# Fitting a minibinder to a single-stranded DNA-binding protein

A phenylalanine on a loop rich in charged residues is the landmark of this site on the single-stranded DNA-binding protein of Asticcacaulis. Beside the loop run strands bearing lysines, arginines and another phenylalanine.

Target sequence: MSTASFTTLIANVGRIDPTKTFGDDRQLATFSVAVSRRFKAKGETVEETDWYTVKTNLPHLINMIENHIKKGDQIIISGAQSHKTFDRQNGEKGMAVEIFAHAIQFNISKKPDAKDGANEAGQQQTHDLDDEIPF

Starting minibinder, 92 residues: SSFIEFILKNKGLSPEEILEIIRNLFKEAAVYIDDDDDFNDFDMFYVSAKSVLEDYAIFADDAKVAEKLRKLADDLNYNIVQDLIEDVKAAQ

The two are predicted to dock like this:
């Protein structure tokens, strides 16, 4: 029996890194995402942002990242979470949270453009629920 | 530069592997430099740079090579990553 984690984020895309290649045909795509939350403390609105690193080796997700995802997009990410700790220069501990994604969907809301009159495709989502991460 | 010297310490890697790692890190640094965000998070870039080395360790066929790559990732520090950024700026 193995253990697993399942994490879903609604997040905004930050830095998108160039896809890494290992030997002939193995690839890994990496990008950052931000999840922000707002709450009140002592009558003031406070905004906190958590940064995550998203990775995937699935070819269809890599294609989506390279060709369709842009900085600022809001997306829905599902995958396995892992953590890394490290020491900052000032001696404080830092932690990075990684998501190895098996599904990515755009969180897009489109308004119909009545002035164009053009046929617009409905919202499209790329969705892969059954892929397994081979780590 | 100290970044190049740092990468070249690992004599267990082929020249091709070393060059590929350098290319990937230079490309990631170029993206980081071009990001005009006021909250450009150096900690995230630093972890990303360590992850390049760790990713190569995961895909390594030889366990001794993987171990050397993990150690290289562990030894990567903020000053070396800053030198990487400066090397990329000078190359632009």
């Amino acid at each position: 029996m193995s253990t697993a984690s399942f994490t879903t984020l609604i997040a905004n895309v930050g830095r998108i890194d160039p896809t890494k290649t290992f030997g002939d045909d193995r690839q890994l795509a990496t990008f950052s995402v931000a999840v922000s939350r707002r709450f009140k403390a002592k009558g003031e609105t406070v905004e906190e942002t958590d940064w995550y690193t998203v990775k995937t080796n699935l070819p269809h997700l890599i294609n989506m990242i390279e060709n369709h995802i842009k900085k600022g997009d809001q997306i829905i990410i599902s995958g396995a979470q892992s953590h890394k700790t490290f020491d900052r220069q000032n001696g404080e501990k830092g932690m990075a949270v990684e998501i190895f994604a098996h599904a990515i969907q755009f969180n897009i809301s489109k308004k119909p453009d009545a002035k164009d009159g053009a046929n617009e495709a409905g919202q499209q989502q790329t969705h892969d629920l059954d892929d397994e991460i081979p780590f | 530069s100290s970044f190049i010297e740092f990468i070249l310490k690992n004599k267990g890697l082929s020249p091709e592997e070393i060059l590929e790692i350098i290319r990937n890190l230079f490309k990631e640094a170029a993206v980081y430099i071009d990001d005009d965000d006021d909250f450009n998070d150096f900690d995230m870039f630093y972890v990303s740079a360590k992850s390049v080395l760790e990713d190569y360790a995961i895909f390594a066929d030889d366990a001794k090579v993987a171990e050397k790559l993990r150690k290289l990732a562990d030894d990567l520090n903020y000053n070396i990553v800053q030198d990487l950024i400066e090397d990329v700026k000078a190359a632009q």

All structures and outcomes here are computed predictions, plausible but untested by experiment.

At the start, binder helix 2 lies along the target from Arg15 to Lys20. Helix 3 stretches from the target's loop phenylalanine, Phe22, to its strand residue Phe86, and helix 5 meets target Arg88 and Gln89. Each mutant is made from, and compared with, the best design so far, called the working design.

## Helix 2 and the Phe22 loop

What does N24Q, a longer amide in helix 2, do?

Result: It is predicted to impair binding. Binder Asn24 only grazes target Lys20 and Thr21, and with glutamine the binder cannot be placed reliably. Such light contacts do not explain the setback, and the starting design stays.

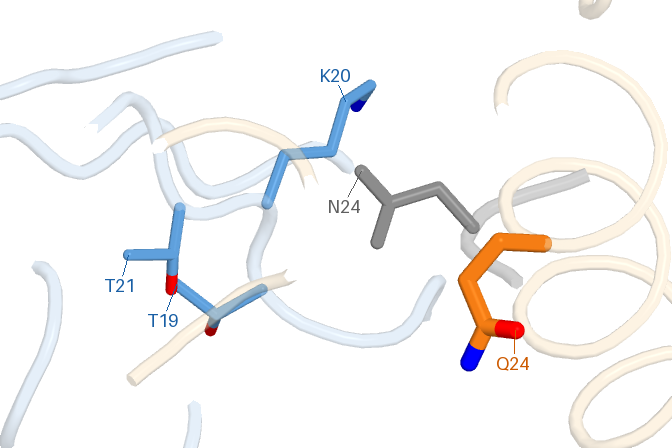
N24Q overlaid on the earlier pose, with the old side chain gray, the new one orange, and target Thr19, Lys20 and Thr21 blue. Each close-up shows one of several predicted models, with close polar atoms joined by dashes; the discussion ignores those that don't recur across predictions.

How does the charge reversal E20K fare?

Result: The mutation is predicted to be damaging and is dropped. Binder Glu20 sits at the fringe of target Thr21, Phe22 and Gly23, while the lysine mutant finds no dependable pose. A positive charge may be unwelcome near a loop that already carries target Lys20 and Arg26.

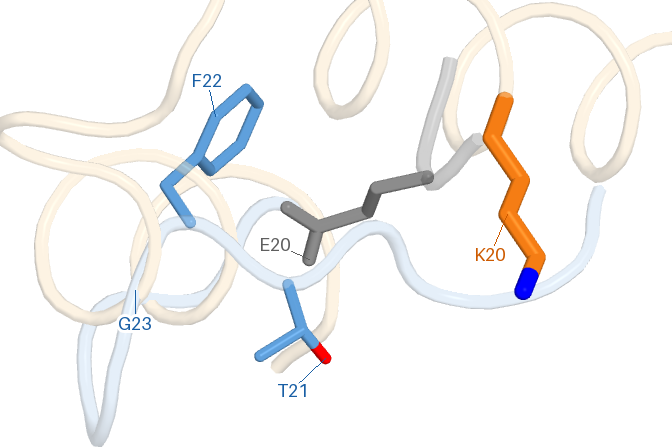
E20K overlaid on the earlier pose, beside target Thr21, Phe22 and Gly23.

What about E20L at the same position?

Result: It is predicted to improve binding greatly. Leucine skims the same target residues as glutamate did. Elsewhere, binder Phe42 and Asp43 gain contacts with target Gln89 and binder Asp55 settles against target Lys20, while binder Asp43 and Tyr46 leave target Phe86. Since leucine outdoes both charged residues, a nonpolar side chain probably suits the neighborhood of the target's Phe22 ring. E20L enters the working design.

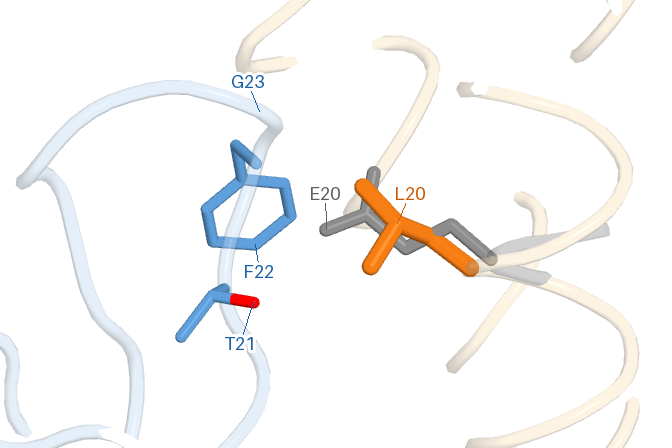
E20L beside target Thr21, Phe22 and Gly23.

## The strands and the edges of the site

What happens with S51M, in the middle of helix 3?

Result: Binding is predicted to be severely impaired. Binder Ser51 lies just within reach of target Lys55, Lys84 and Glu98, and methionine leaves no trustworthy pose. A long nonpolar side chain may crowd these charged groups while offering them no polar partner. Serine stays.

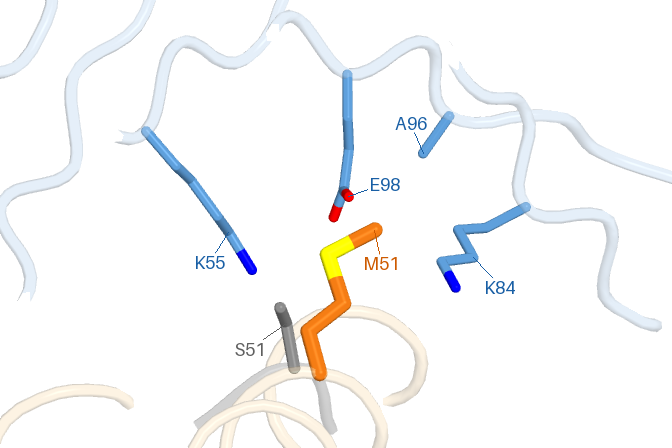
S51M among target Lys55, Lys84, Ala96 and Glu98.

How do K27R, D37W and Y78Q act together?

Result: The combination is predicted to be highly damaging and is discarded. In the working design, Lys27 of helix 2 rests on target Pro18, and loop residue Asp37 forms a salt bridge with target Lys71. Tyr78 of helix 5 lies against target Arg88 and Gln89 and hydrogen-bonds to the target backbone at Asp87 and Gln89. The mutant has no reliable placement. Losing the acid or the aromatic ring could matter, but no single mutation can be blamed.

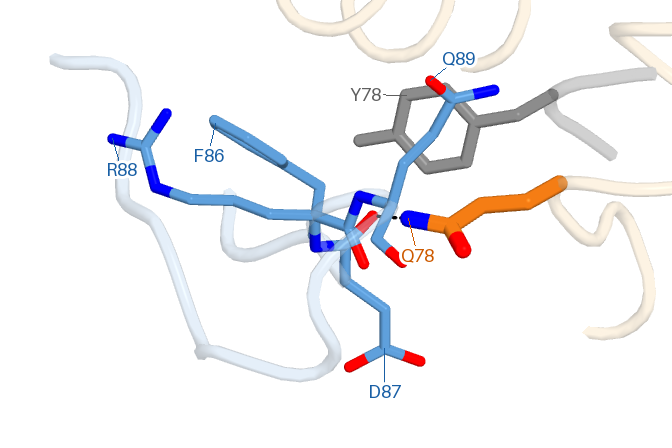
Y78Q near target Phe86, Asp87, Arg88 and Gln89.

What comes of combining I22M and K27V in helix 2 with F42Q in helix 3?

Result: This mutant is predicted to impair binding. Binder position 22 has no lasting target contact either way, and Val27 meets target Pro18 as lysine did. Binder Gln42, however, hardly reaches target Gln89, on which the phenylalanine rested. That loss may contribute, though the effects cannot be separated. None of the mutations is kept.

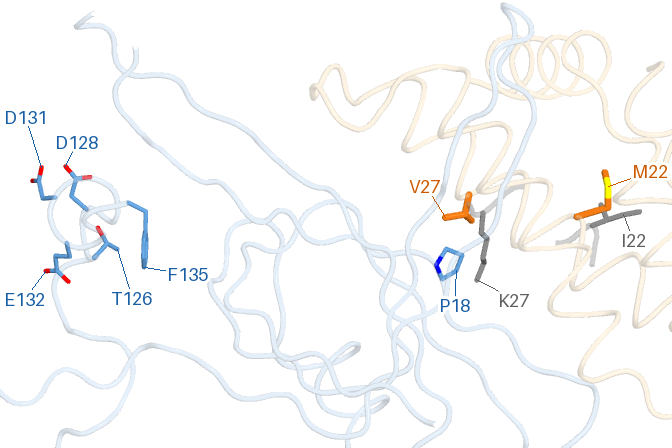
K27V and I22M with target Pro18, Thr126, Asp128, Asp131, Glu132 and Phe135.

What does D35Y do in the loop after helix 2?

Result: The change is predicted to be damaging. Binder Asp35 makes a salt bridge with target Lys71, whereas tyrosine leans on that lysine and target Arg15 without pairing charges. Binder Tyr46 regains target Phe86, but binder Phe42 and Asp43 lose contacts around target Arg88 and Gln89. An acid seems to suit this positive patch better than a ring, and Asp35 remains.

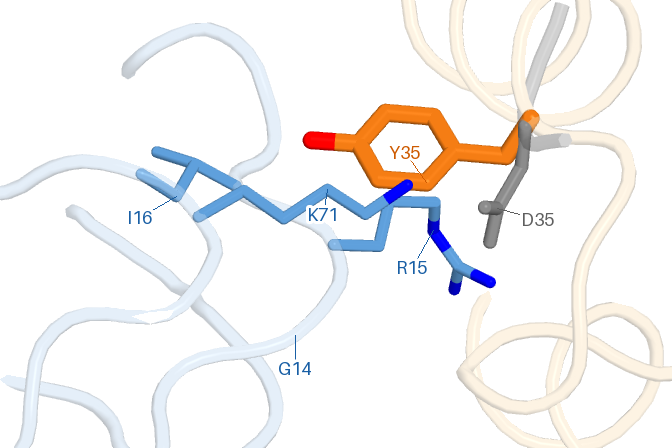
D35Y beside target Gly14, Arg15, Ile16 and Lys71.

## Helices 4 and 5

How does the binder respond to A63P in helix 4?

Result: Proline is predicted to be advantageous. Neither residue makes steady contact with the target, so contacts do not explain the gain. Proline restricts the backbone and might steady this part of the binder. A63P joins E20L in the working design.

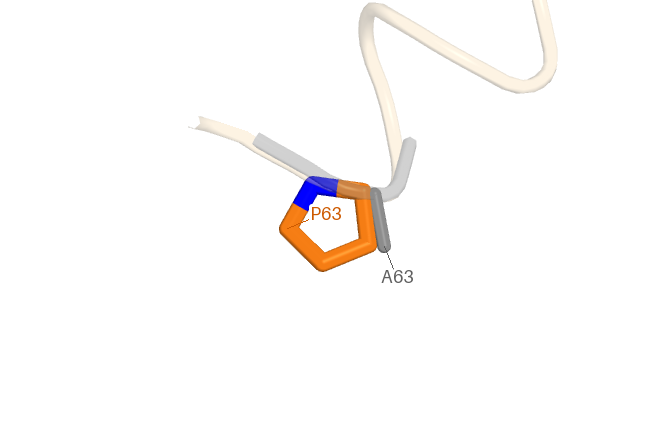
A63P, with no target residue close enough to draw.

What follows when Y78F removes a hydroxyl from helix 5?

Result: It is predicted to impair binding sharply. Both rings lie against target Arg88 and Gln89, but only tyrosine hydrogen-bonds to the backbone of target Asp87. That bond appears important in this working design, which retains Tyr78.

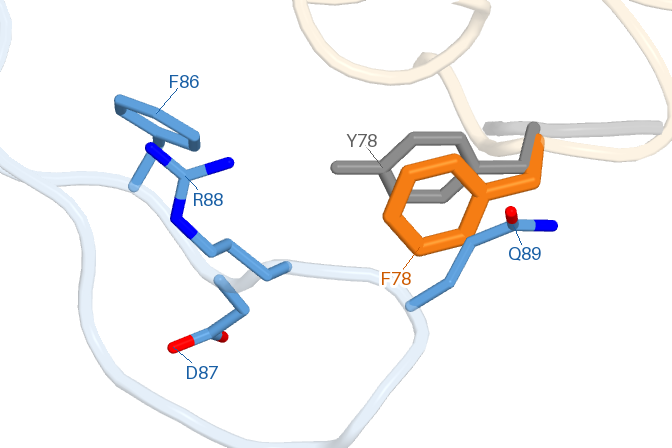
Y78F with target Phe86, Asp87, Arg88 and Gln89.

And D87E, which lengthens an acid in the binder's helix 5?

Result: The mutation is predicted to be very damaging and is left behind. Neither acid holds a target contact, yet binder Met44 loses touch with target Phe86, and binder Asp55 loses both its packing and its salt bridge with target Lys20. The effect looks indirect, and its route is unclear.

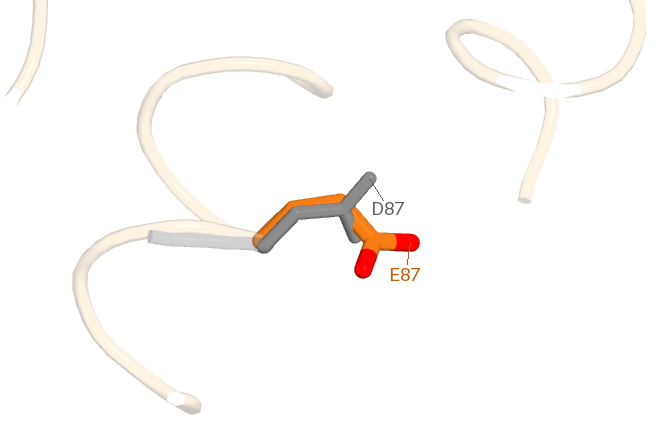
The binder's D87E, with no target residue near enough to show.

## Around target Lys20 and Phe86

What is the effect of V52L in helix 3?

Result: Leucine is predicted to impair binding greatly. It touches target Lys20 just as valine does, but binder Asn24 and Asp55 no longer nestle against that lysine. The larger side chain may push the lysine away from these partners. Val52 is retained.

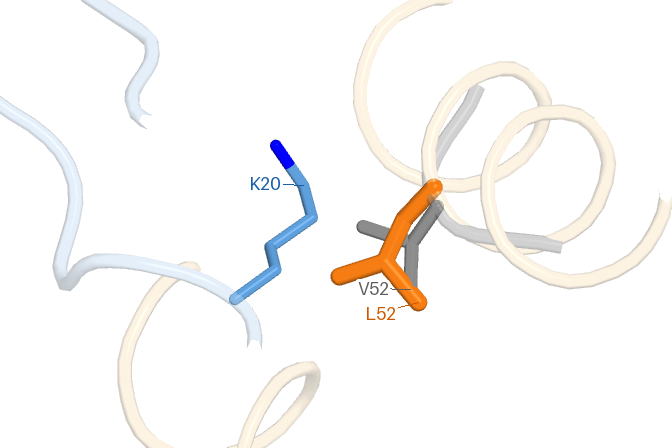
V52L next to target Lys20.

How does Y78K, a positive charge in helix 5, turn out?

Result: It is predicted to be severely damaging. Binder Tyr78 lies along target Arg88 and Gln89 and bonds to the backbone of target Asp87, while the mutant cannot be positioned with confidence. Lysine lacks the flat ring and may repel the arginine. The working design is unchanged.

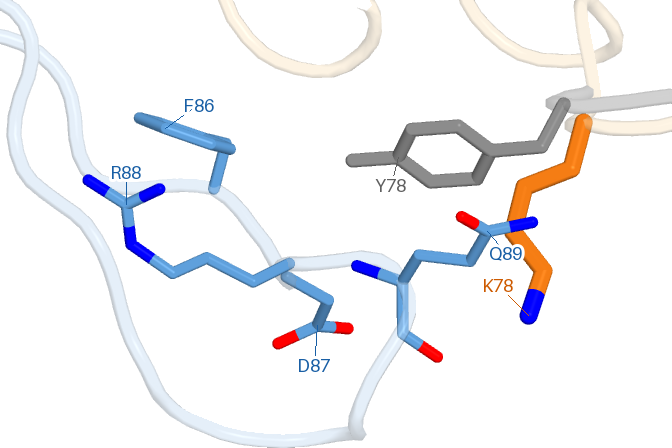
Y78K overlaid on the earlier pose, near target Phe86, Asp87, Arg88 and Gln89.

What do N24Q and V31I in helix 2 do alongside F59Y in helix 3?

Result: Together they are predicted to improve binding. Binder Gln24 stays against target Lys20 and adds a hydrogen bond to the backbone of target Pro18. Binder Ile31 covers target Arg15 and Pro18 as valine did. Binder Tyr59 preserves the contacts with target Phe22 and Arg26, reaches target Leu28 and hydrogen-bonds to target Asn57. Elsewhere, binder Tyr46 returns to target Phe86, and binder Glu28 loses its salt bridge with target Lys20.

The new hydrogen bonds plausibly help, but no one mutation can take the credit. N24Q alone is unfavorable in the starting design, so either its effect depends on context or its companions outweigh it. All three are carried forward.

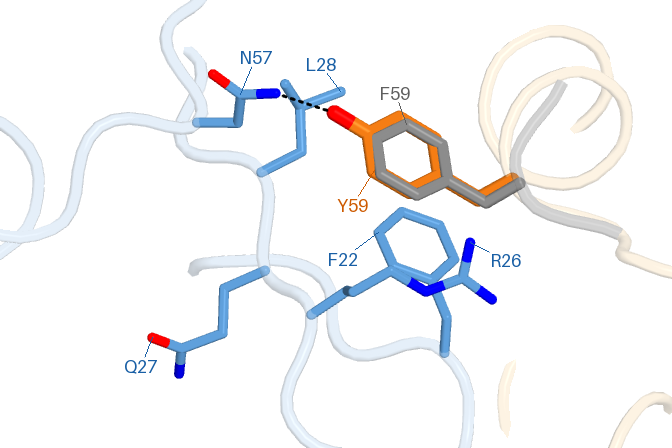
F59Y among target Phe22, Arg26, Gln27, Leu28 and Asn57.

What about Y46R, K68A and Y78F, spread over helices 3, 4 and 5?

Result: The set is predicted to be strongly damaging and is not adopted. Binder Arg46 trades tyrosine's contact with target Phe86 for a hydrogen bond to the backbone of target Asp87. Binder Phe78 holds target Gln89 but loses Arg88, and binder position 68 stays off the interface. The pose shifts, parting binder Asp37, Phe39 and Asn40 from target Lys71, Trp51 and Arg15, respectively. This mutant alone cannot show which mutation is responsible.

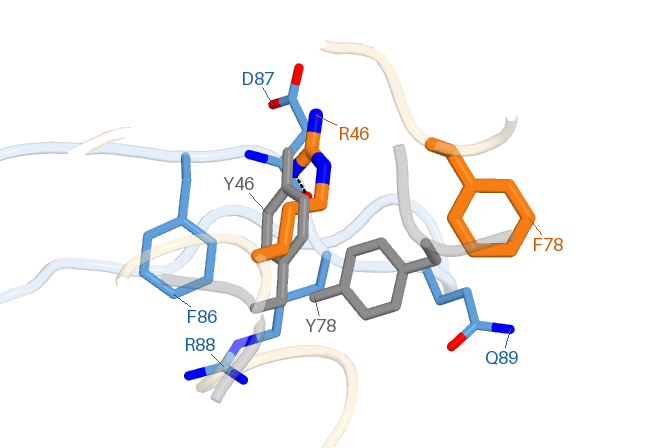
Y78F and Y46R with target Phe86, Asp87, Arg88 and Gln89.

How does helix 3 take D43E, Y46W and Y56E at once?

Result: They are predicted to impair binding heavily, and none is kept. Beforehand, binder Asp43 pairs with target Arg88, binder Tyr46 meets target Phe86, and binder Tyr56 rests on target Phe22 while bonding to the backbone of target Thr21. Afterward, no convincing pose emerges. Swapping a ring for a charge beside Phe22 is a possible cause, as is the added bulk at the other positions.

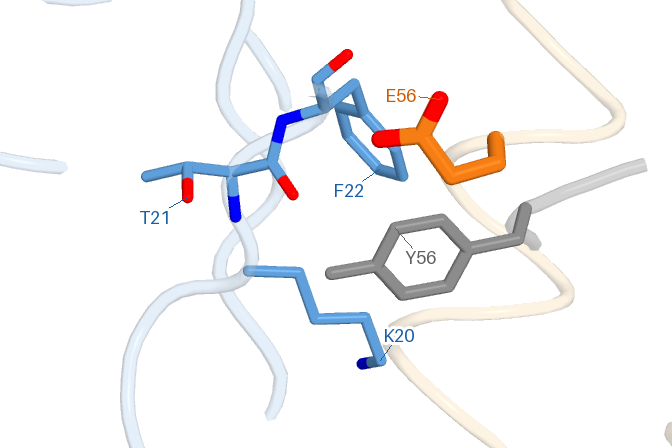
Y56E overlaid on the earlier pose, beside target Lys20, Thr21 and Phe22.

What does Y78F do alone in the present working design?

Result: It is predicted to be tolerated, with essentially no change. Either ring contacts target Arg88 and Gln89, although in the mutant binder Tyr46 slips off target Phe86. Here Tyr78 has no hydrogen bond to target Asp87 to lose, which may explain why its hydroxyl matters less than before. With nothing gained, tyrosine stays.

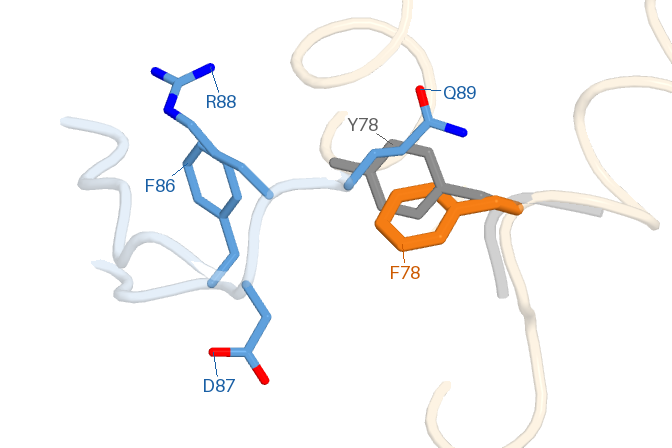
Y78F beside target Phe86, Asp87, Arg88 and Gln89.

And Y46R by itself?

Result: Arginine is predicted to be highly damaging and is set aside. Binder Tyr46 sits against target Phe86, whereas the mutant has no dependable pose. Earlier designs manage without that ring contact, so the added positive charge near target Arg88 may be the greater problem. Y46R could thus account for much of the damage seen when it accompanies K68A and Y78F.

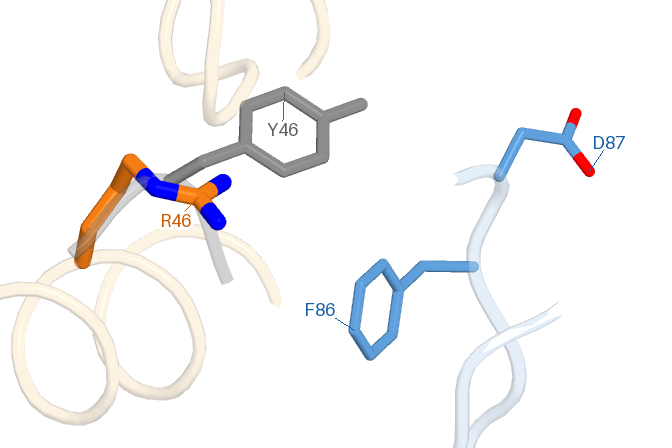
Y46R overlaid on the earlier pose, near target Phe86 and Asp87.

## The interface as a whole

The best design carries E20L, N24Q, V31I, F59Y and A63P. It is predicted to bind far better than the starting design, and its interface is modelled with confidence.

Final sequence: SSFIEFILKNKGLSPEEILLIIRQLFKEAAIYIDDDDDFNDFDMFYVSAKSVLEDYAIYADDPKVAEKLRKLADDLNYNIVQDLIEDVKAAQ

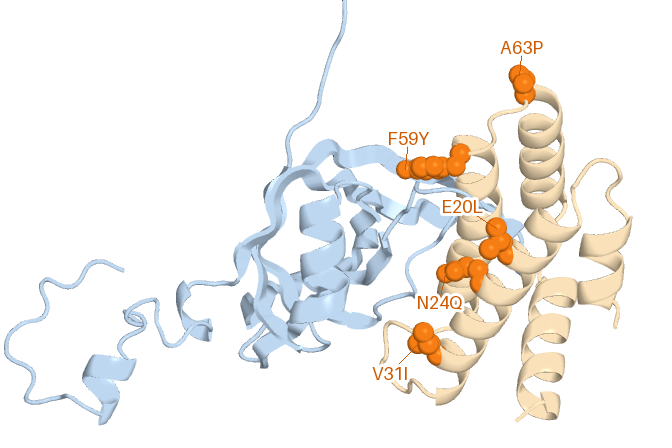
The whole final complex, with the target pale blue, the binder pale orange and side chains that differ from the start as orange spheres.

Around target Phe22, the predictions favor nonpolar and aromatic side chains: binder Leu20, Tyr56 and Tyr59, with both tyrosines also making hydrogen bonds. Across the site, they favor binder Tyr46 by target Phe86 and a ring at binder position 78 against target Arg88 and Gln89. That ring's hydroxyl seems to matter when it reaches the target backbone.

The target's positive charges are met by acids. Binder Asp35 and Asp37 pair with target Lys71, binder Asp43 with target Arg88, binder Glu54 with target Lys84, and binder Asp55 with target Lys20 and Lys55. The middle of helix 3 does better with compact Ser51 and Val52, and Pro63 is favored away from the interface. Binder Gln24, Ile31 and Tyr59 are supported only as a group.

The predictions argue against positive charges at binder positions 20, 46 and 78, extra bulk at 51 and 52, and a ring in place of Asp35. They also disfavor lengthening binder Asp87, even though it makes no steady contact with the target.